Substitutions in a helical minibinder against a bacterial response regulator

The site posed a problem of mixed chemistry. Hydrophobic side chains lay among acidic ones on the target's helices, while the adjoining loops presented prolines, a tyrosine, a lysine and exposed backbone. A binder had to cover the nonpolar patches without depriving the nearby polar groups of partners.

The target was a response regulator from a Betaproteobacteria bacterium, possibly a single domain of it: MRPDARTSSNDALSSAPRSLRVLVVDDDRDTVLTLMALLREEGHETKGVYDGHQALQAIREFDADAVIMDIAMPQLSGWDTARQIRELIGPARPLLVALSGQYTKGADRVLSQLAGFDNYLTKPCDPNVLLTLLASVKPTAA

The starting design was a 66-residue minibinder: LEFLIIRARRNIRKNIEKIEELEKELEEGGEPDPEIEDMIEFYEMQIRQYRLLIEYLEKIIRKQQQ

Nothing was tested at the bench, so all structures and binding outcomes here are computed predictions. Each mutant was made from, and compared with, the best design so far, called the parent. Residues belong to the binder unless labelled as the target's.

1. E35D+D38G was favored by the calculation and became the parent. In helix 2, the shorter D35 kept the salt bridge to target K105, although it no longer lay along that side chain. G38 gave up most of the contact with target Y103, while F42 gained contact with target G101. Trimming these side chains may have let the helix settle against the loop, but neither substitution was tested alone.

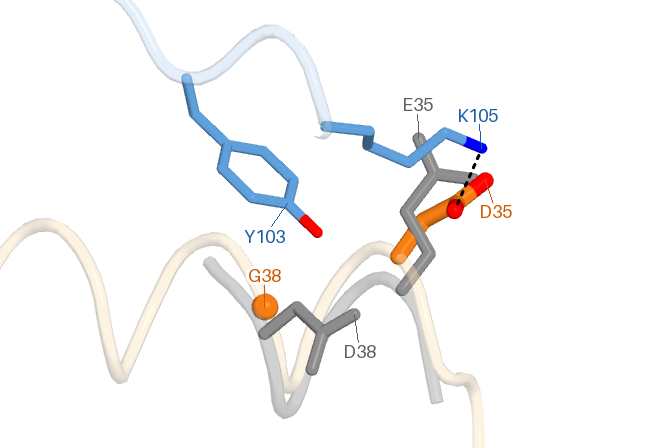
E35D+D38G beside target Y103 and K105, with old side chains in gray, new ones in orange and target residues in blue. Only one of the repeated predictions is pictured each time, with dashes for its possible hydrogen bonds; the text counts only contacts that most of the models share.

2. L1W+M45E+L52M was strongly disfavored, and the calculation could not place the binder reliably. In the parent, terminal L1 only grazed target A37, M45 rested against target T122, and L52 brushed target D126 and P127. With no dependable new contacts to examine, the cause remained unclear.

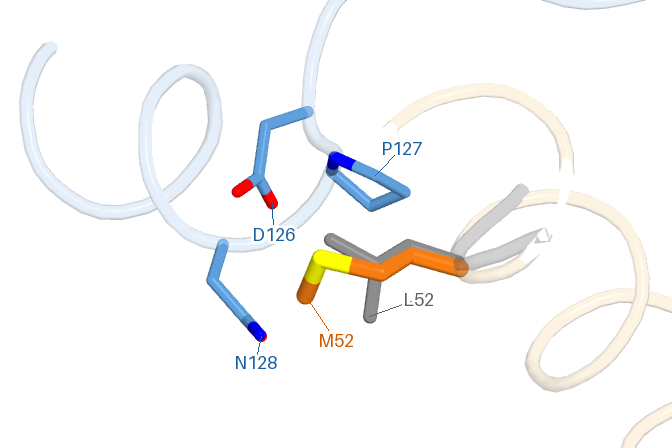
L52M near target D126, P127 and N128.

3. L4N+L53I was a poorer predicted binder. In helix 1, L4 had covered target D30, L33 and T34, whereas N4 hydrogen-bonded to the backbone of target D30 and to target T34. In helix 2, position 53 left target T34 for target P124 and P127. The new hydrogen bonds may not have repaid the lost nonpolar cover, though the branched isoleucine could also have contributed.

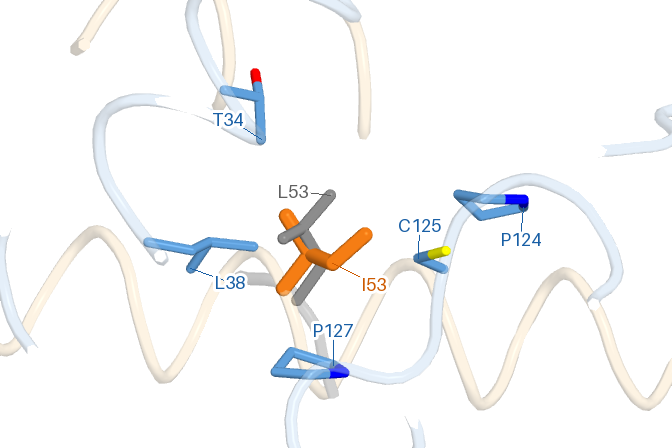
L53I among target T34, L38, P124, C125 and P127.

4. Y56I was predicted to be damaging. The tyrosine in helix 2 had spanned target L38, E41, P127 and L131 and hydrogen-bonded to target E42. Isoleucine kept only target L38 and P127, suggesting that a short, purely nonpolar side chain lacked the reach and the polar tip that this spot could use.

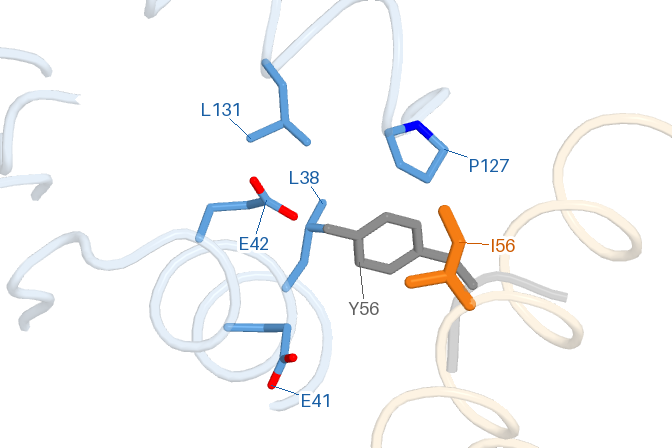
Y56I facing target L38, E41, E42, P127 and L131.

5. The calculation heavily disfavored R7P+G38P+I60F and found no trustworthy binding arrangement. R7 had formed a salt bridge with target D30, G38 had lain at the edge of target Y103, and I60 had leaned against target E41. Proline lacks the backbone NH needed for helical hydrogen bonding, so placing one in each helix was a plausible cause. The effect of F60 could not be separated.

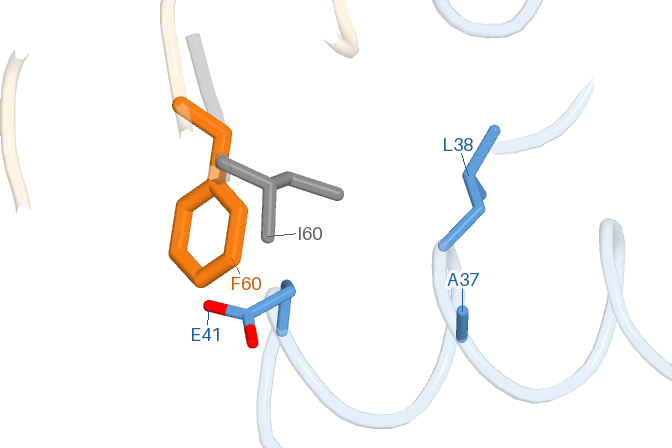
I60F near target A37, L38 and E41.

6. L4K+R7E was a far poorer predicted binder, with no reliable placement on the target. It put a charge where L4 had covered target D30, L33 and T34, and replaced the salt-bridge partner of target D30 with another acid. Lost hydrophobic contact and charge repulsion were both reasonable explanations.

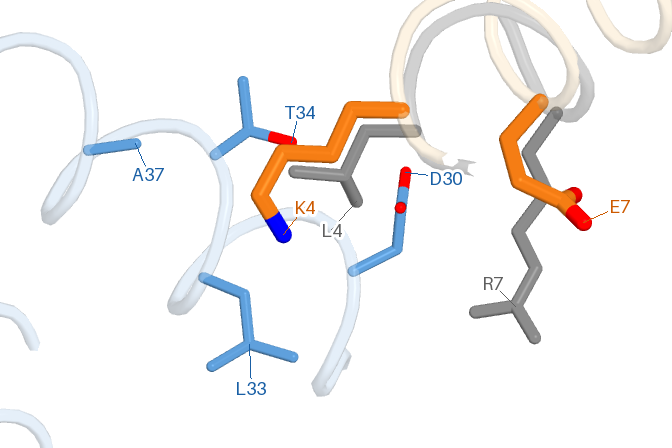
L4K+R7E opposite target D30, L33, T34 and A37.

7. L53Q was predicted to be advantageous and was carried into the new parent. Leucine had touched target T34, whereas glutamine hydrogen-bonded to the backbone of target C125 and lay against target P127. Isoleucine had also reached that proline in mutant 3 but could not form such a bond, so satisfying the loop backbone was a likely source of the gain.

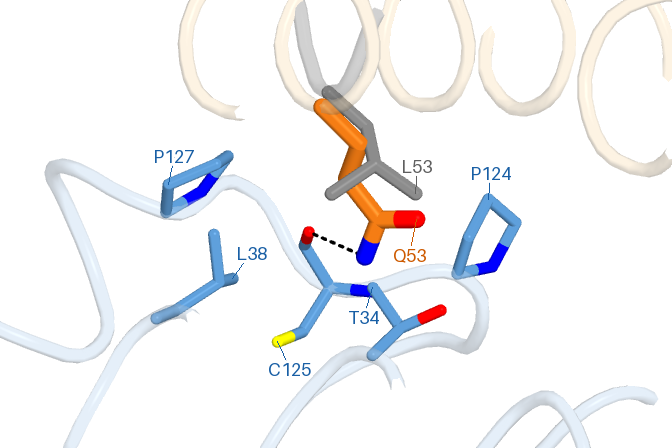
L53Q among target T34, L38, P124, C125 and P127.

8. L4M+Y50F+Y56S was predicted to be severely damaging. M4 retained target L33 and T34 but lost target D30, and F50 met target P124 as the tyrosine had. S56 barely reached target L38 and P127 and lost the tyrosine's other contacts. Shortening position 56 was the most visible loss and agreed with mutant 4, although all three substitutions may have mattered.

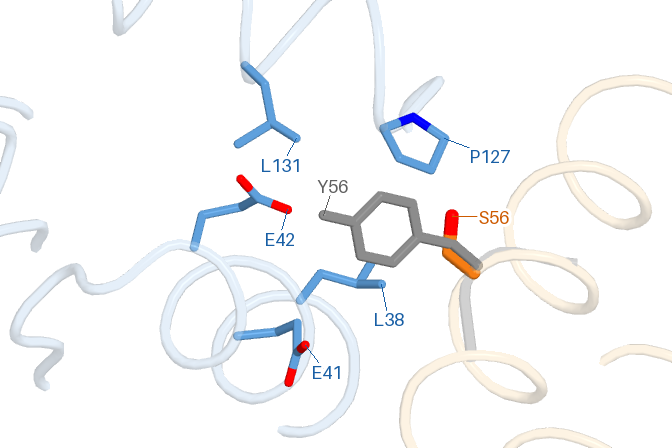
Y56S facing target L38, E41, E42, P127 and L131.

9. I6V+Q49N+Y56K was a better predicted binder, and all three substitutions passed into the parent. Position 6 made no lasting target contact before or after. N49 lost the hydrogen bond to target T122, kept the one to the backbone of target P124, and added target C125 to its contacts with target P124 and D126. K56 gave up target E41, E42 and L131, but still lay across target L38 and P127 and hydrogen-bonded to target N128. Unlike isoleucine or serine, lysine combined a long nonpolar stem with a polar end, which may have suited the spot, but its contribution was not isolated.

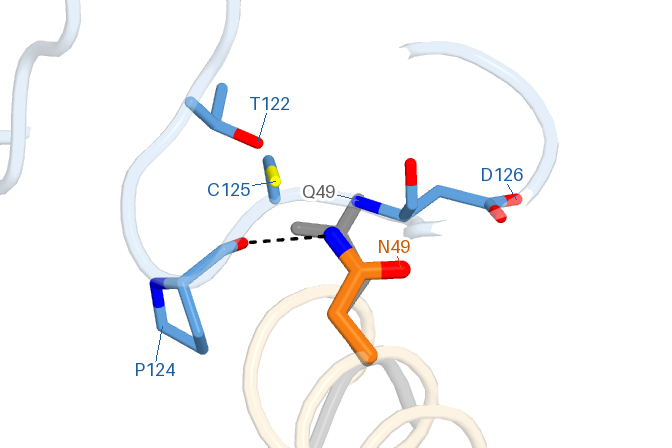
Q49N beside target T122, P124, C125 and D126.

10. M45E was predicted to be tolerated, with no clear gain, so the parent stayed. Glutamate kept the methionine's contact with target T122 and added a hydrogen bond to it, as did N49. The cost of stripping water from a carboxylate may have offset these bonds. The result also hinted that M45E alone had not undone mutant 2, although that mutant had a different parent.

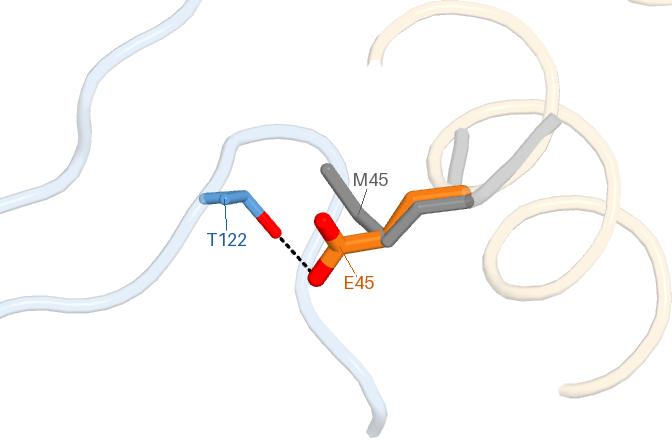
M45E next to target T122.

11. With I60V, predicted binding was essentially unchanged, and the substitution was not kept. Isoleucine, late in helix 2, had touched target L38 and E41, while valine reached only the glutamate. The extra contact with the leucine apparently counted for little.

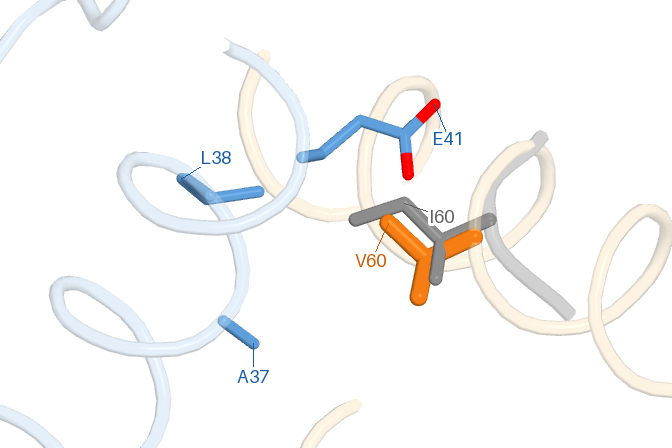
I60V near target A37, L38 and E41.

12. F42L+Y50L was strongly disfavored by the calculation. The F42 ring had rested along target G101, Q102 and Y103, but leucine only skimmed target Q102. L50 still touched target P124, yet the binder shifted and D35 lost its salt bridge to target K105. One or both rings probably helped to seat helix 2 against the loops.

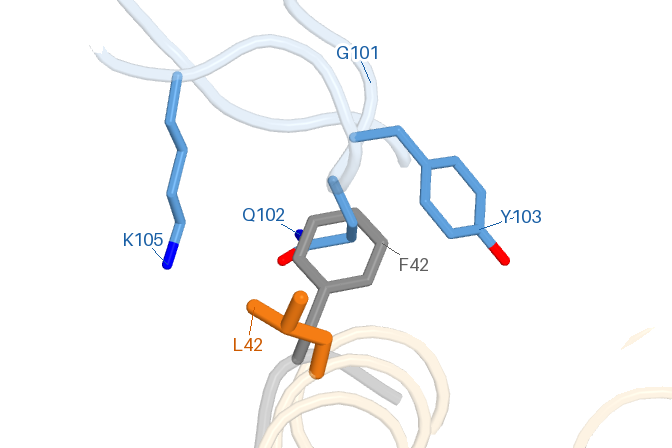
F42L beside target G101, Q102, Y103 and K105.

13. Y50L+I60K was a much poorer predicted binder, and its position on the target was left uncertain. Y50 had covered target P124, and I60 had contacted target L38 and E41. A second large setback involving Y50L suggested a role for the tyrosine, since aromatic rings stack well against proline. However, a lysine beside target L38 could also have been costly.

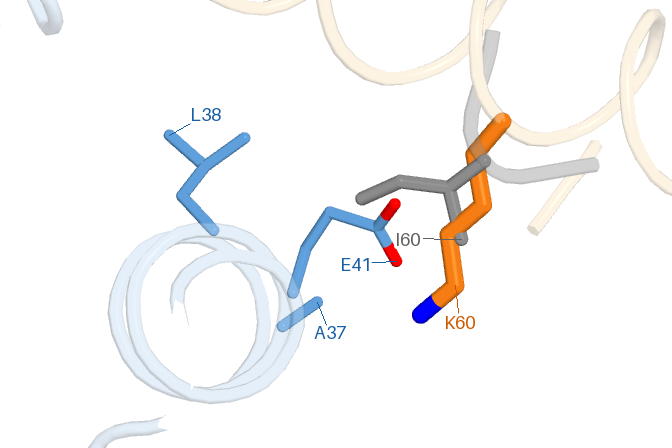
I60K near target A37, L38 and E41, with the mutant overlaid on the parent's pose.

14. F3H+M39R+M45E was neutral in the calculation and did not replace the parent. H3 lost the phenylalanine's contact with target L33, while R39 lay against target Y103 as methionine had. E45 and N49 again hydrogen-bonded to target T122, and D35 gained close contact with target Y103 and K105. Either F3 mattered little or these gains masked its loss.

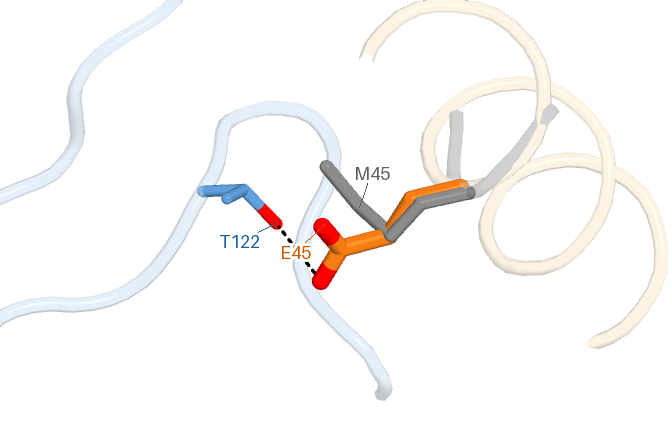
The M45E substitution of this mutant, with target T122.

15. G29S+M39R+M45E was predicted to be tolerated, leaving the parent in place. Neither glycine nor serine at position 29, at the end of helix 1, engaged the target steadily. R39 preserved the contact with target Y103, and the hydrogen bonds from E45 and N49 to target T122 returned without a net benefit.

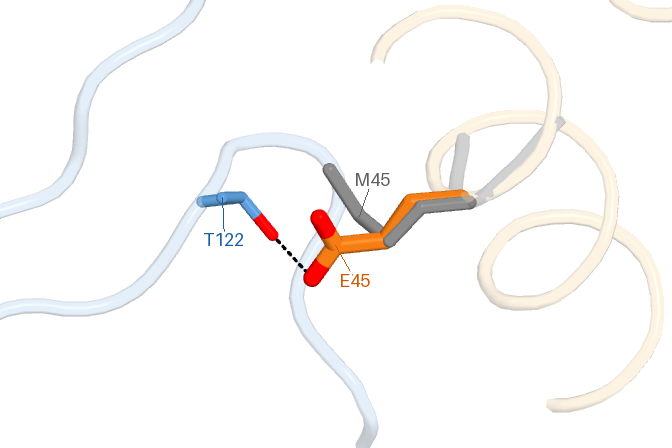
M45E at target T122.

16. M39R alone was neither favored nor disfavored, and was not retained. Arginine took over the contact with target Y103, while D35 gained a hydrogen bond to that tyrosine and closer contact with both it and target K105. Methionine and arginine are both long and flexible, which may explain why either could lie against the ring.

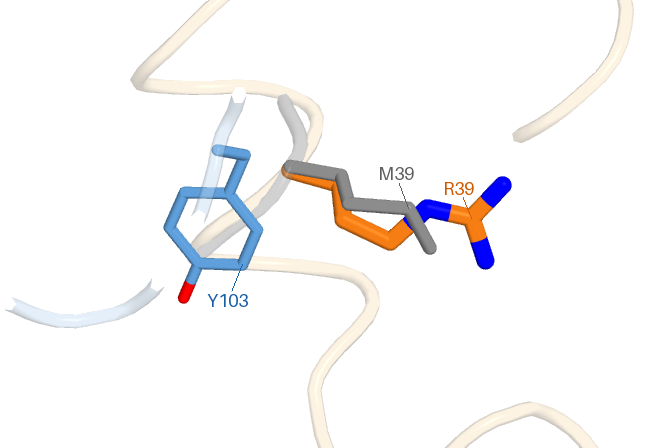
M39R against target Y103.

17. R7N+M45E left predicted binding about level with the parent, which stayed. N7 still touched target D30 but exchanged the salt bridge for a hydrogen bond. E45 and N49 bonded to target T122, and D35 drew against target K105. Since M45E was neutral alone, a positive charge at position 7 appeared dispensable when a hydrogen-bond donor remained.

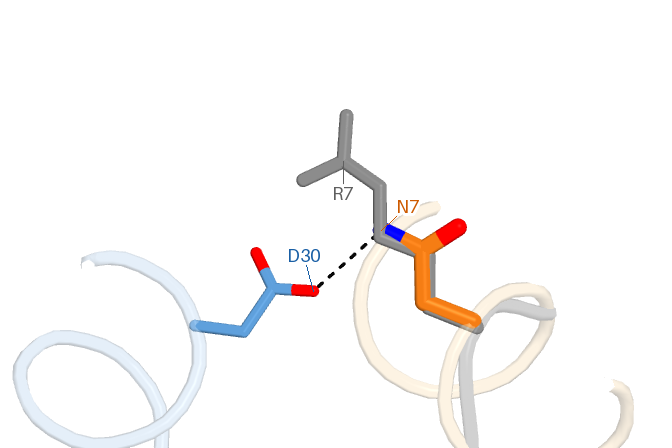
R7N opposite target D30.

18. The calculation disfavored N49F+I60V+K63E. F49 still contacted target P124, C125 and D126 but could not hydrogen-bond to the backbone of target P124. V60 again lost target L38, and E63 replaced the salt bridge to target E41 with a close approach of like charges. Because I60V had been tolerated alone, the lost hydrogen bond and the charge reversal were the likelier causes.

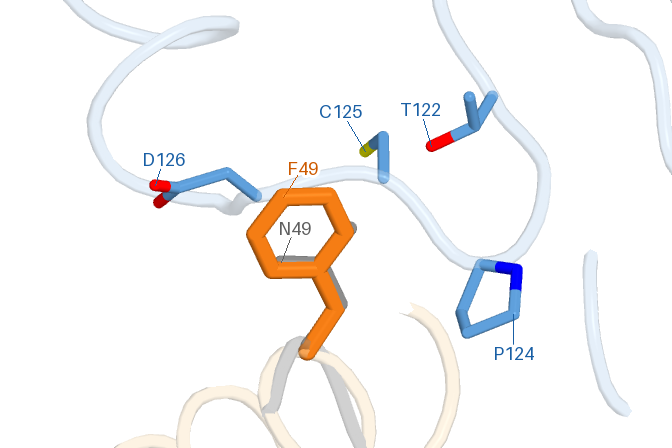
N49F beside target T122, P124, C125 and D126.

19. R7N+I16K+M45E was predicted to be tolerated but no better, and was not adopted. N7 again hydrogen-bonded to target D30 in place of the salt bridge, and E45 bonded to target T122. Position 16 in helix 1 had no consistent target contact as either residue. Q53 picked up a contact with target T34, without evident advantage.

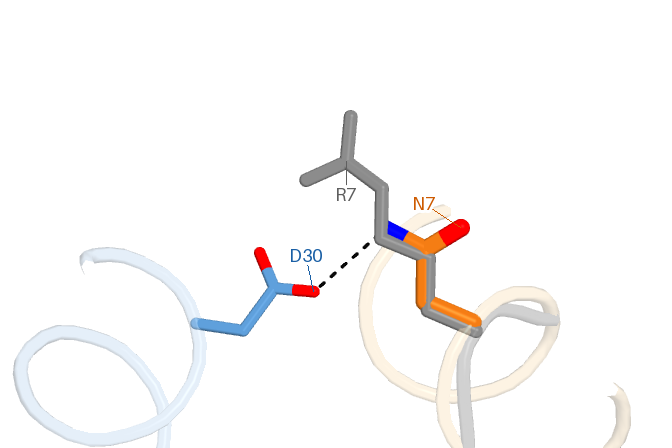
R7N with target D30.

The best design overall was mutant 9, which carried I6V+E35D+D38G+Q49N+L53Q+Y56K relative to the start. It was a far better predicted binder than the starting design, and its interface was modelled with confidence.

Its sequence was: LEFLIVRARRNIRKNIEKIEELEKELEEGGEPDPDIEGMIEFYEMQIRNYRLQIEKLEKIIRKQQQ

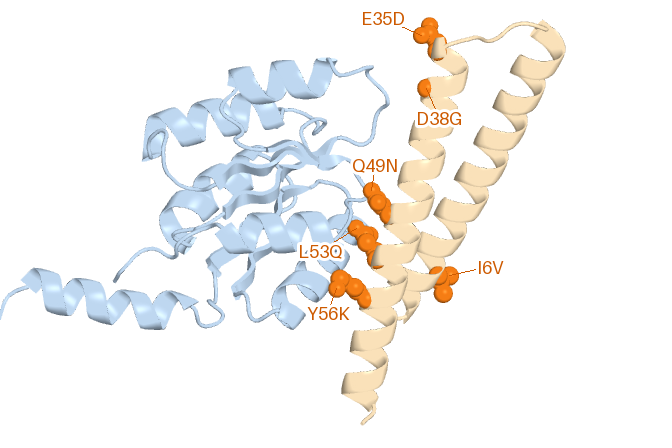
The final complex, with the target in pale blue, the binder in pale orange and side chains that differ from the start as orange spheres.

The predictions favored a binder whose second helix followed the target's loops. At the center, they favored amide side chains at positions 46, 49 and 53, hydrogen-bonded to the backbone of target K123, P124 and C125. Q53 had the clearest support because it was tested alone, whereas Q46 was never varied. On either side, the predictions favored keeping aromatic F42 against target G101 to Y103 and Y50 against target P124, though these were changed only in combinations. Position 56 appeared to need a long side chain that covered target L38 and P127 and ended in a polar group.

Toward the edges, the favored pattern was leucine at position 4 over target L33 and T34, a hydrogen-bond donor at 7 for target D30, an acid at 35 for target K105, and lysine at 63 for target E41. Positions 39, 45 and 60 accepted arginine, glutamate and valine respectively, and extra hydrogen bonds to target T122 brought no predicted gain. The calculations argued against mutants with prolines inside the helices, acids facing target D30 or E41, polar replacements for L4, short side chains at 56, or leucine in place of the aromatic rings at 42 and 50.